# Tuning an antibody against a DksA/TraR zinc finger protein

The starting design was an antibody Fv set against helices and an adjoining loop of a DksA/TraR C4-type zinc finger domain-containing protein from Acidimicrobiales. All structures and binding outcomes here were computed from modelled interfaces, and none was measured.

Target: MSDAFAEKRSILEQEKALLLRRIDELTIGGEIDMDYDDDFADRAQVAGEVGENLTLANALGVQLRLVEKALVRMDEGTYGTCEVCTEPIEAERLNILPMTNHCIAHA

Starting design: VH: QVQLVQSGAEVKKPGSSVKVSCKASGGSFSDYAVSWVRQAPGQGLEWMGGIFSIYGYTNYAQKFQGRVTITADESTSTAYMELSSLRSEDTAVYYCARTVQGTLFSLLDVWGQGTTVTVSS VL: QSVLTQPPSVSEAPRQRVTISCSGSSSNIGSYFVNWYQQLPGKAPKLLIYYNSGRSSGVSDRFSGSKSGTSASLAISGLQSEDEADYYCAALDTSTFAWVFGGGTQLTVL

Computed backbone of the complex, before any changes:
């Protein structure tokens, strides 16, 4: 069976891999470096840096879930249709945003 | 269609700061990232940093770390870039650019018109 | 100095074909998609090619992009005078999450 979306699948797989790697880096394999054992350590500075990394990791996680959902929809045969109205998503939109589930009207 | 409109040209003295604004219209309000790219006269493009508006998260190019501050005001759909301790080599056109909704820093599909900053004594 | 290496200029006759090279490293072109930007004289850059080979809206099929290893190439066929511009390759450096650009290539159509 031909894969009409082979190019977009390749893009999504590469984005997925990058997102997973960056999230891992920001969380050190899912764990933040939490060395608070030093009694005089600057807890405010360390907590601030952990908070910024977690905020970014969460934003990347949202992106990752969109990418994964698009890949699932490719496997299920629903990729490229709007989840709200079931009309085809505009081709130019889908080319730039291969992870989108919504047409312009429902974005 | 998203448009990015930047503030006007600036003439600055060495040692001062400049703050350039970039207002988005007709676009996604909370889902975008904004990058700042500069171009010195006769030179190429140089990425300075960017902000992920929804989280207020910034990433700066190493060269500008400590001198650049990028912020955003979601209520007015405006991003700002402030460059401090200006030197003559900071004379350039400064562009804001936006990634397409739903991608992080991966491509710059909409660009502002550019803001000329001249640093001279 | 630019992180990605491009020839400073190329020229070719109308209706002919030209290629613009872009050389990078494993941390940028080797690890991420290449985009190309066109900058007409006095104008802001505009996105030309994304994800190595996709054409931005309104871009002629005379423009094509490709990538192999740590190098990328922009080809322009059927050259026209309105193609005279500066062309920049760009990629994300995946070790720093910073954009890196080529130094730009000035295209002249003779």
């Amino acid at each position: 069976m031909s894969d009409a979306f082979a190019e977009k699948r390749s893009i999504l797989e590469q984005e997925k891999a990058l997102l997973l790697r960056r999230i891992d880096e920001l969380t050190i394999g899912g764990e933040i470096d939490m060395d608070y054992d030093d009694d005089f350590a600057d807890r405010a500075q360390v907590a601030g840096e952990v908070g910024e990394n977690l905020t970014l990791a969460n934003a990347l996680g949202v992106q990752l879930r969109l990418v994964e959902k698009a890949l699932v929809r490719m496997d299920e045969g629903t990729y490229g249709t709007c989840e709200v109205c079931t009309e085809p998503i505009e081709a130019e939109r889908l080319n730039i945003l291969p992870m989108t589930n919504h047409c312009i009207a429902h974005a | 269609q998203v448009q990015l409109v930047q503030s006007g040209a600036e003439v600055k003295k060495p040692g001062s700061s400049v703050k350039v604004s970039c207002k988005a219209s007709g676009g996604s309000f909370s889902d975008y990232a904004v990058s700042w790219v500069r171009q010195a006269p006769g030179q190429g493009l140089e990425w300075m940093g960017g902000i992920f508006s929804i989280y207020g998260y910034t990433n700066y190019a190493q060269k500008f770390q400590g001198r650049v501050t990028i912020t955003a005001d979601e209520s007015t759909s405006t991003a700002y870039m402030e460059l401090s301790s200006l030197r003559s080599e900071d004379t350039a056109v400064y562009y804001c650019a936006r990634t397409v909704q739903g991608t992080l820093f991966s491509l710059l599909d909409v660009w502002g018109q550019g803001t000329t900053v001249t640093v001279s004594s | 100095q630019s992180v990605l290496t491009q020839p400073p200029s190329v020229s070719e006759a109308p209706r002919q074909r030209v290629t613009i090279s872009c050389s990078g490293s494993s941390s940028n072109i080797g690890s991420y998609f290449v985009n190309w930007y066109q900058q007409l004289p006095g104008k802001a850059p505009k996105l030309l090619i994304y994800y190595n080979s996709g054409r931005s809206s309104g871009v002629s099929d005379r423009f094509s992009g490709s990538k192999s290893g740590t190098s990328a190439s922009l080809a322009i066929s059927g050259l026209q005078s309105e193609d005279e511009a500066d062309y920049y390759c760009a990629a994300l450096d995946t070790s720093t999450f910073a954009w890196v650009f080529g130094g730009g290539t000035q295209l002249t159509v003779l």

Numbering is sequential along each chain. Antibody residues carry VH or VL, and residues without a chain label belong to the target.

Along one target helix, VL F33 lay against I11 and Q14, VL Y51 met I11, and VL Y32, VL T94 and VL F97 gathered around L18. Hydrogen bonds tied VL to target E7, E15, R21 and E92. VH Y55, VH Y57 and VH L104 covered the stretch from target L56 to Q63, while VL Y50, VH V100 and VH T103 covered that from N95 to M99.

## Round 1

VL F33N with VL Y51V ranked far lower than the starting design. VL F33 in CDR-L1 and VL Y51 in CDR-L2 had both rested on target I11. Asparagine and valine offer less surface to cover that hydrophobic residue, a plausible cost, but the variant had no reliable pose to inspect.

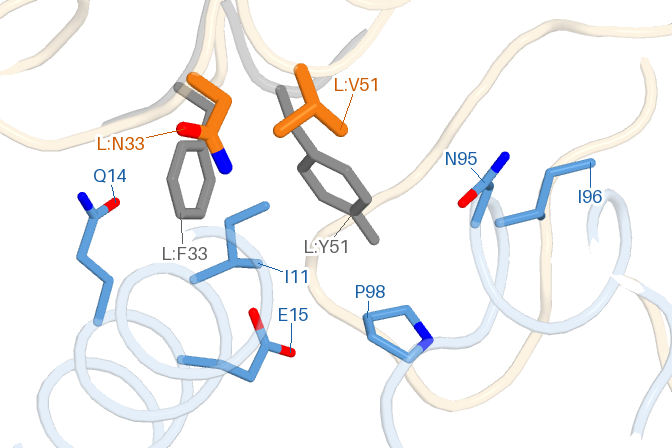
VL F33N and VL Y51V, with old side chains gray and new ones orange, near target I11, Q14 and I96 in blue. Here and below, any dashes link polar atoms that lie close in one sampled model; a bond that most other predictions lack is treated as absent in the text.

## Round 2

Pairing VH Y57R with VH S106V was predicted to be severely damaging. VH Y57 in CDR-H2 had leaned on target L56, whereas VH S106 in CDR-H3 had no stable contact. Charged arginine may suit a leucine surface poorly, or valine may have disturbed its loop. The antibody could not be placed confidently, so the starting design remained the current lead with the cause unresolved.

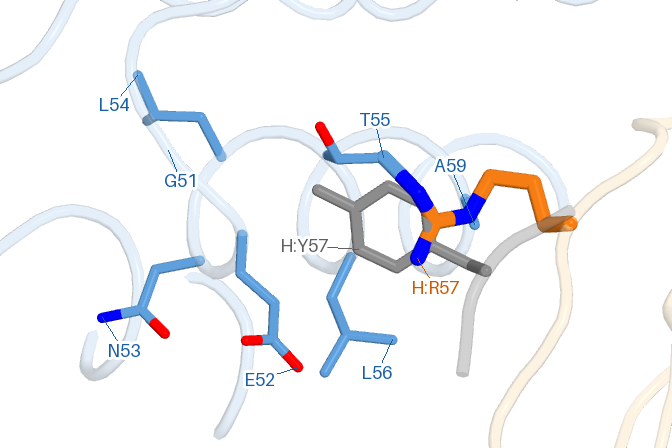
VH Y57R beside target T55, L56 and A59.

## Round 3

VH A33G and VH T103S together ranked higher, and both were carried into the current lead. VH position 33, in CDR-H1, made no steady contact before or after. In CDR-H3, trimming threonine to serine gave up packing on target M99.

The pose shifted, bringing VL F97 onto target L60 and taking VH Y55 off A59. Smaller side chains may have let the antibody settle differently, though the contacts alone do not explain the gain.

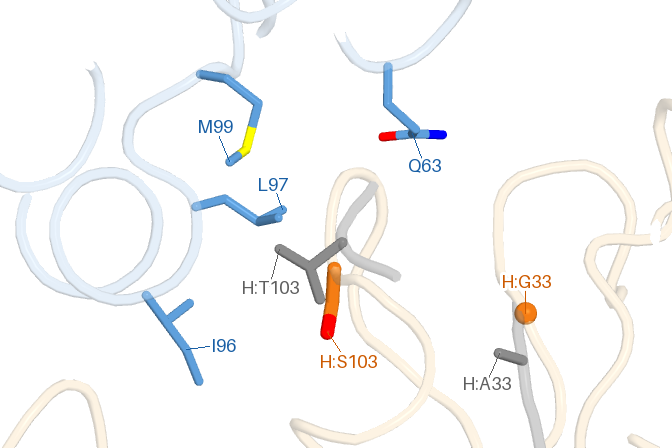
VH A33G and VH T103S with target Q63, L97 and M99.

## Round 4

The combination of VL S57H and VL F97Q ranked far below the current lead. Histidine kept the CDR-L2 contact with target E92. In CDR-L3, glutamine still lay against target R22 and added a hydrogen bond, but no longer reached L60.

Elsewhere, VL Y51 left target I96 and VL T94 left L18, while VH Y55 gained A59 and a hydrogen bond to Q63. New polar bonds apparently did not repay the lost hydrophobic packing.

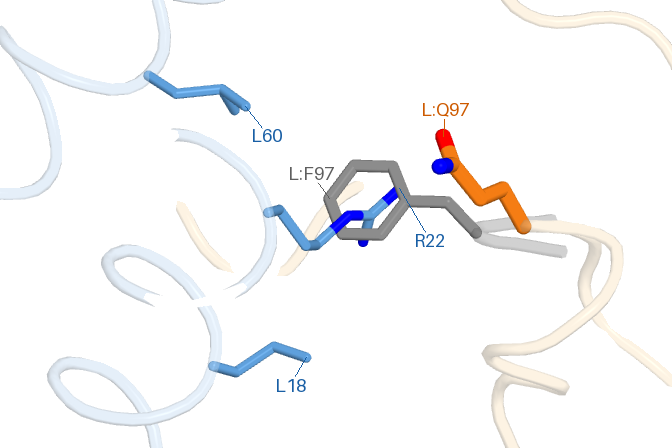
VL F97Q among target L18, R22 and L60.

## Round 5

VH Y57T plus VL F33L was predicted to be deleterious. Threonine held target L56 but lost A59, and leucine only grazed I11 and Q14, which phenylalanine had covered. VH Y55 picked up A59, but contacts with target I96, P98 and L60 fell away. Leucine is hydrophobic too, so its weak contact suggests that the ring's size and shape mattered.

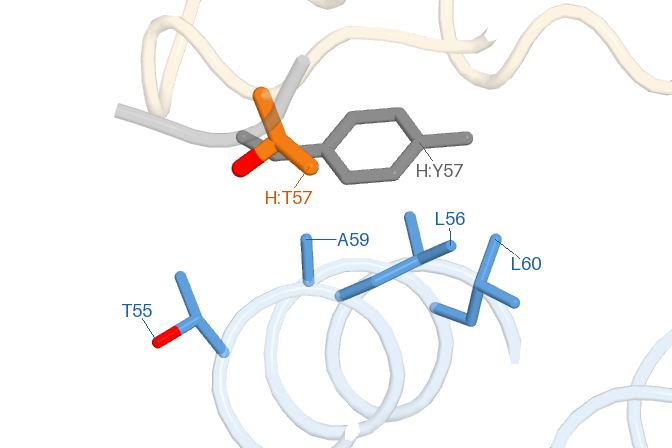
VH Y57T near target L56, A59 and L60.

## Round 6

With VH V100Y and VL F33H, the design ranked lower. Tyrosine in CDR-H3 sat on target I96 and L97, as valine had. Histidine lost target I11 and scarcely reached Q14. Its smaller, more polar ring is the more visible suspect, although a cost from the bulkier tyrosine cannot be excluded.

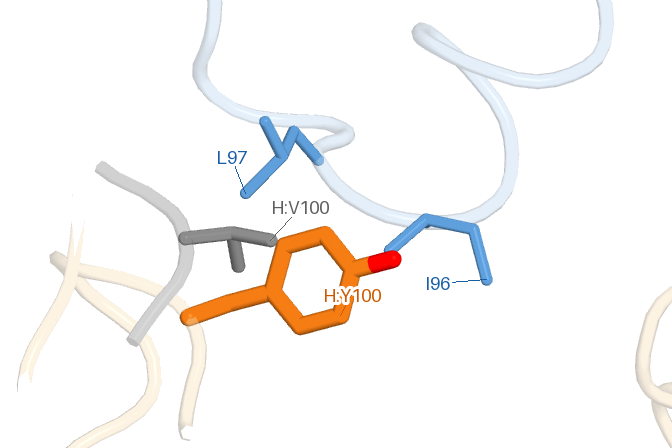
VH V100Y beside target I96 and L97.

## Round 7

VH L104S and VL Y32R were predicted to be neutral together, and neither was kept. VH L104 in CDR-H3 had only brushed target E15, L18, L19 and L60, and serine settled against E15. In CDR-L1, arginine replaced tyrosine's hydrogen bond to E15 with a salt bridge and still lay along L18. Its charged tip and long aliphatic stem may have covered both of tyrosine's roles. VL F97 lost target L60.

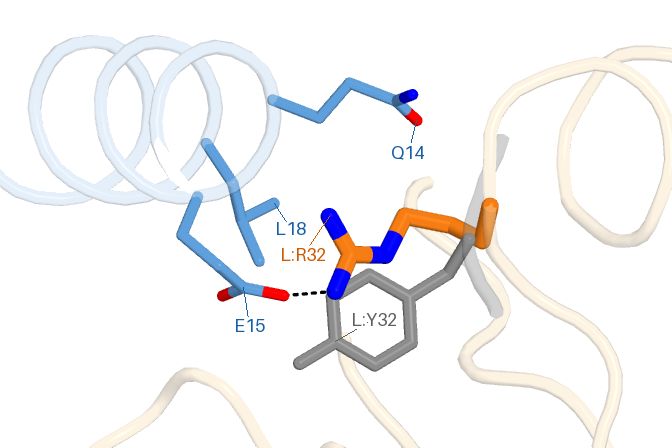
VL Y32R with target Q14, E15 and L18.

## Round 8

Introducing VL Y32F with VL F33R was predicted to be strongly deleterious. Without the hydroxyl, VL F32 kept target L18 but lost the bond to E15. VL R33 formed a salt bridge with E15 and a hydrogen bond to Q14, yet gave up packing on I11 and Q14. VL Y51 also left target I96. Favorable charge pairing seems to have been a poor substitute for the original arrangement.

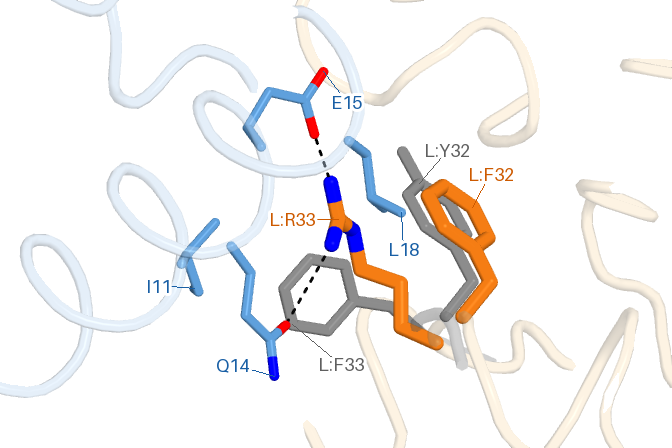
VL Y32F and VL F33R facing target I11, Q14, E15 and L18.

## Round 9

The design carrying VL Y50E and VL S56N ranked far lower. Framework residue VL Y50 had covered target N95 and I96, while VL S56 in CDR-L2 had no lasting contact. Glutamate removed an aromatic surface and may have put negative charge near target E92, but no trustworthy pose emerged to test that idea.

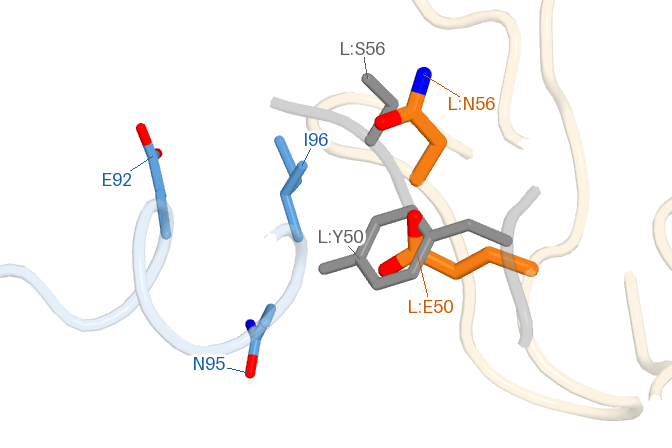
VL Y50E and VL S56N near target E92, N95 and I96.

## Round 10

VH G102Q combined with VL F33S was predicted to be damaging. The CDR-H3 glycine had hydrogen-bonded to target Q63 through its backbone, whereas glutamine only skimmed Q63 and M99. Glycine may allow a backbone shape that this bond needs.

Serine traded the ring's packing on target I11 and Q14 for a hydrogen bond to Q14. VL Y32 gained Q14 and VH Y55 gained A59, while VL F97 lost L60.

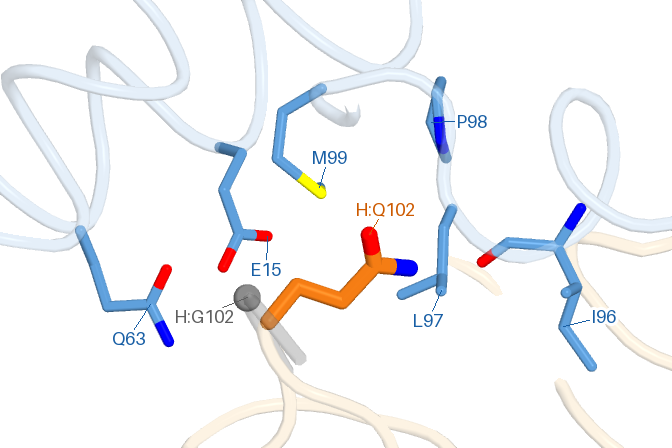
VH G102Q with target Q63, P98 and M99.

## Round 11

VH Q101W and VL L92I ranked below the current lead. Tryptophan in CDR-H3 packed against target Q63, L66 and M99, where glutamine had made only glancing contacts. In CDR-L3, isoleucine lost leucine's faint touch on target L18. VH Y55 again gained A59 and VL F97 lost L60. These contacts leave the result largely unexplained, and added packing was no guarantee of a better rank.

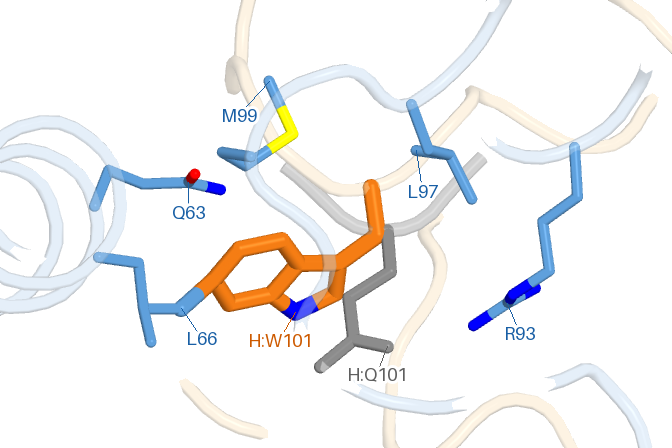
VH Q101W among target Q63, L66, L97 and M99.

## Round 12

For VH L104F with VL Y51L, the prediction was strongly deleterious. VL Y51 had spanned target I11, I96 and P98, linking two parts of the site, while VH L104 sat loosely near L18 and L19. Leucine may be too short for that span, or phenylalanine too bulky for its space. The modelled pose was too uncertain to tell.

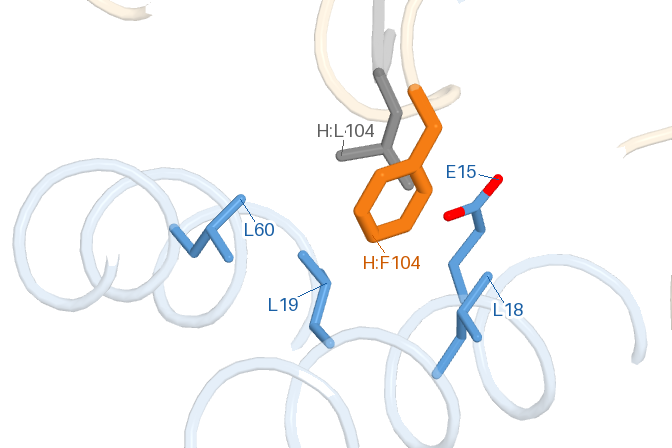
VH L104F near target E15, L18, L19 and L60.

## Round 13

Two CDR-L3 changes, VL T94P and VL F97Y, lowered the ranking. Threonine had touched target L18 and hydrogen-bonded to R21, and proline, which lacks a hydroxyl and constrains the backbone, did neither. Tyrosine retained target R22 but not L60, and VH D109 gained I96. Losing the threonine contacts is a reasonable explanation, though it was not isolated.

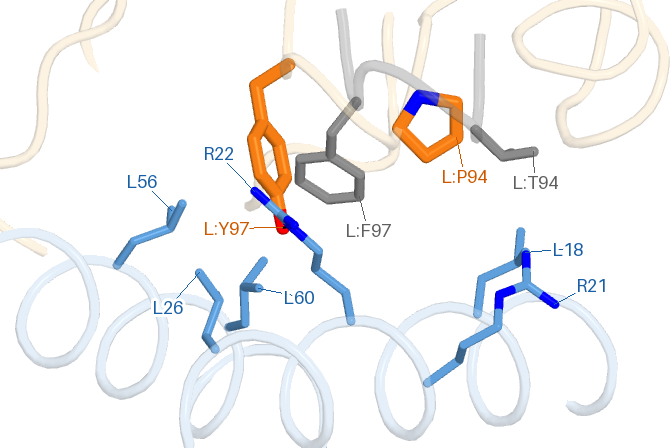
VL T94P and VL F97Y with target L18, R21, R22 and L60.

## Round 14

VH Y57Q alongside VL S56E was predicted to be deleterious. Glutamine kept target A59 but moved from L56 to T55. Glutamate just reached target I96, where serine had made no steady contact, and VH F52 gained Q63. As in the earlier replacements of VH Y57, the leucine-rich helix may have been better served by an aromatic ring.

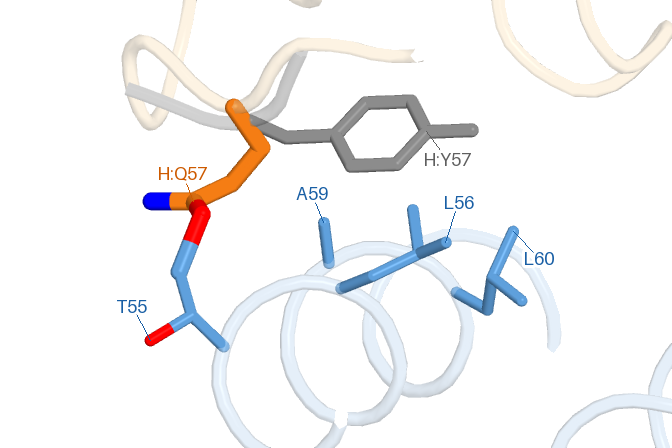
VH Y57Q beside target T55, L56, A59 and L60.

## Round 15

VL S56P with VL W99T was predicted to be beneficial, and this design became the current lead. Neither position, in CDR-L2 and CDR-L3 respectively, held a steady target contact before or after.

The differences appeared elsewhere: VH D31 met target L97, VH Y55 met Q63, and VH Y57 hydrogen-bonded to R22, while VL F97 released L60. Proline may have stiffened its loop, or removing tryptophan may have let neighboring loops adjust. Neither change can be credited alone.

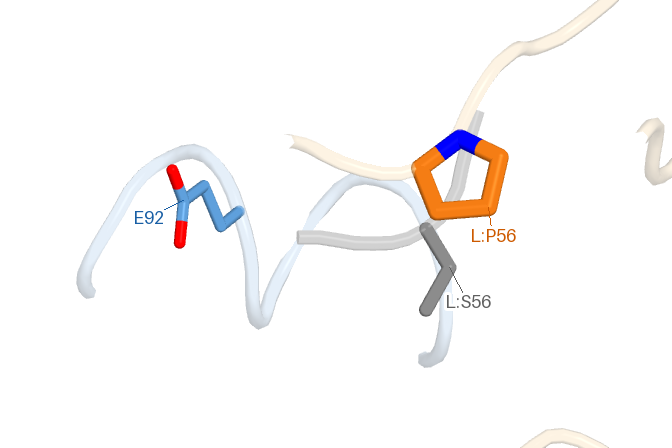
VL S56P with target E92.

## Round 16

Adding VL S57Y and VL F97K left the design ranked far lower. Tyrosine firmed up serine's marginal contact with target E92. Lysine, however, made no steady contact where phenylalanine had covered L18, R21, R22 and E25, perhaps because the two arginines repelled it. The hydrogen bonds from VL Y32 to target E15 and from VL T94 to R21 also disappeared.

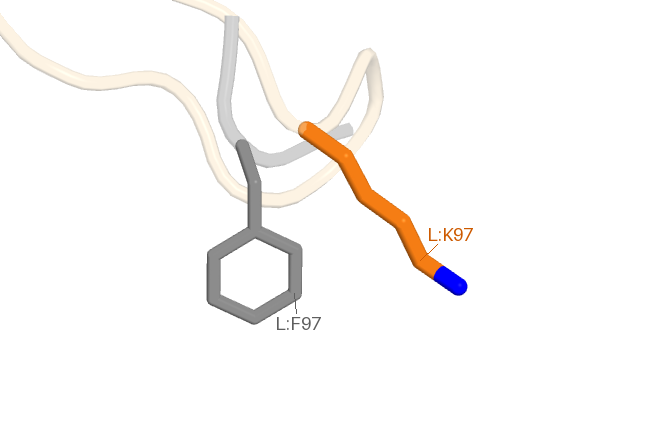
VL F97K, with the old binder laid onto the new pose and no target residue close enough to draw.

## Round 17

VH L104V together with VL Y51G was predicted to be highly damaging. In the current lead, VH L104 nestled against target L18, L19 and R22. VL Y51 covered I11, I96 and P98 and hydrogen-bonded to the I96 backbone. Shortening one side chain and deleting the other probably removed much of this support, although no dependable pose was obtained.

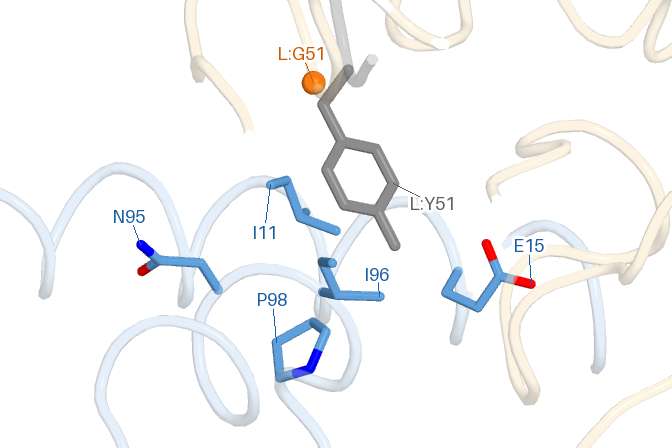
VL Y51G near target I11, I96 and P98.

## The resulting design

The best design came from round 15 and carried VH A33G, VH T103S, VL S56P and VL W99T. It ranked far higher than the start, with moderate confidence in its predicted interface.

Final design: VH: QVQLVQSGAEVKKPGSSVKVSCKASGGSFSDYGVSWVRQAPGQGLEWMGGIFSIYGYTNYAQKFQGRVTITADESTSTAYMELSSLRSEDTAVYYCARTVQGSLFSLLDVWGQGTTVTVSS VL: QSVLTQPPSVSEAPRQRVTISCSGSSSNIGSYFVNWYQQLPGKAPKLLIYYNSGRPSGVSDRFSGSKSGTSASLAISGLQSEDEADYYCAALDTSTFATVFGGGTQLTVL

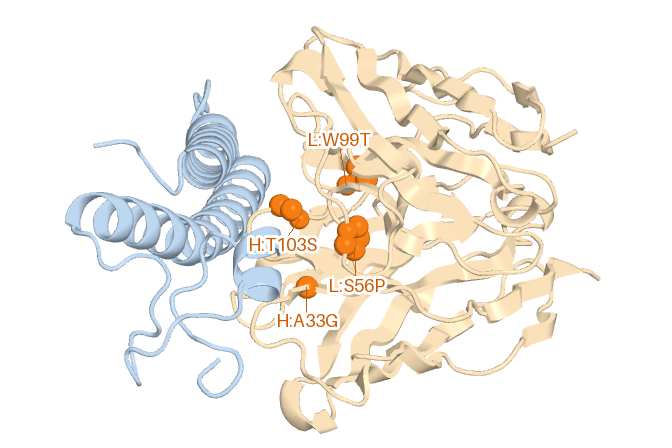
The final complex, with the target pale blue, the binder pale orange and side chains that differ from the start as orange spheres.

## What this target wants from a binder

The predictions favor aromatic side chains over the target's hydrophobic patches: VL F33 on I11, VL Y51 between I11 and I96, VL F97 by L18 and R22, and VH Y57 on L56 and L60. VL Y50 added a ring at target N95, while aliphatic VH V100 and VH L104 covered I96 and L97, and L18 and L19, respectively.

Around that packing, they favor a polar partner for target E15 at VL position 32, where arginine was tolerated in one pairing, along with VL T94 for R21 and the VH G102 backbone for Q63.

They disfavor trading the main packing rings for small, polar or charged residues, even when a new hydrogen bond results. Because changes came in pairs, each positional preference is an inference. Overall, the predictions favor keeping those rings and making changes at the edge of the interface or behind it.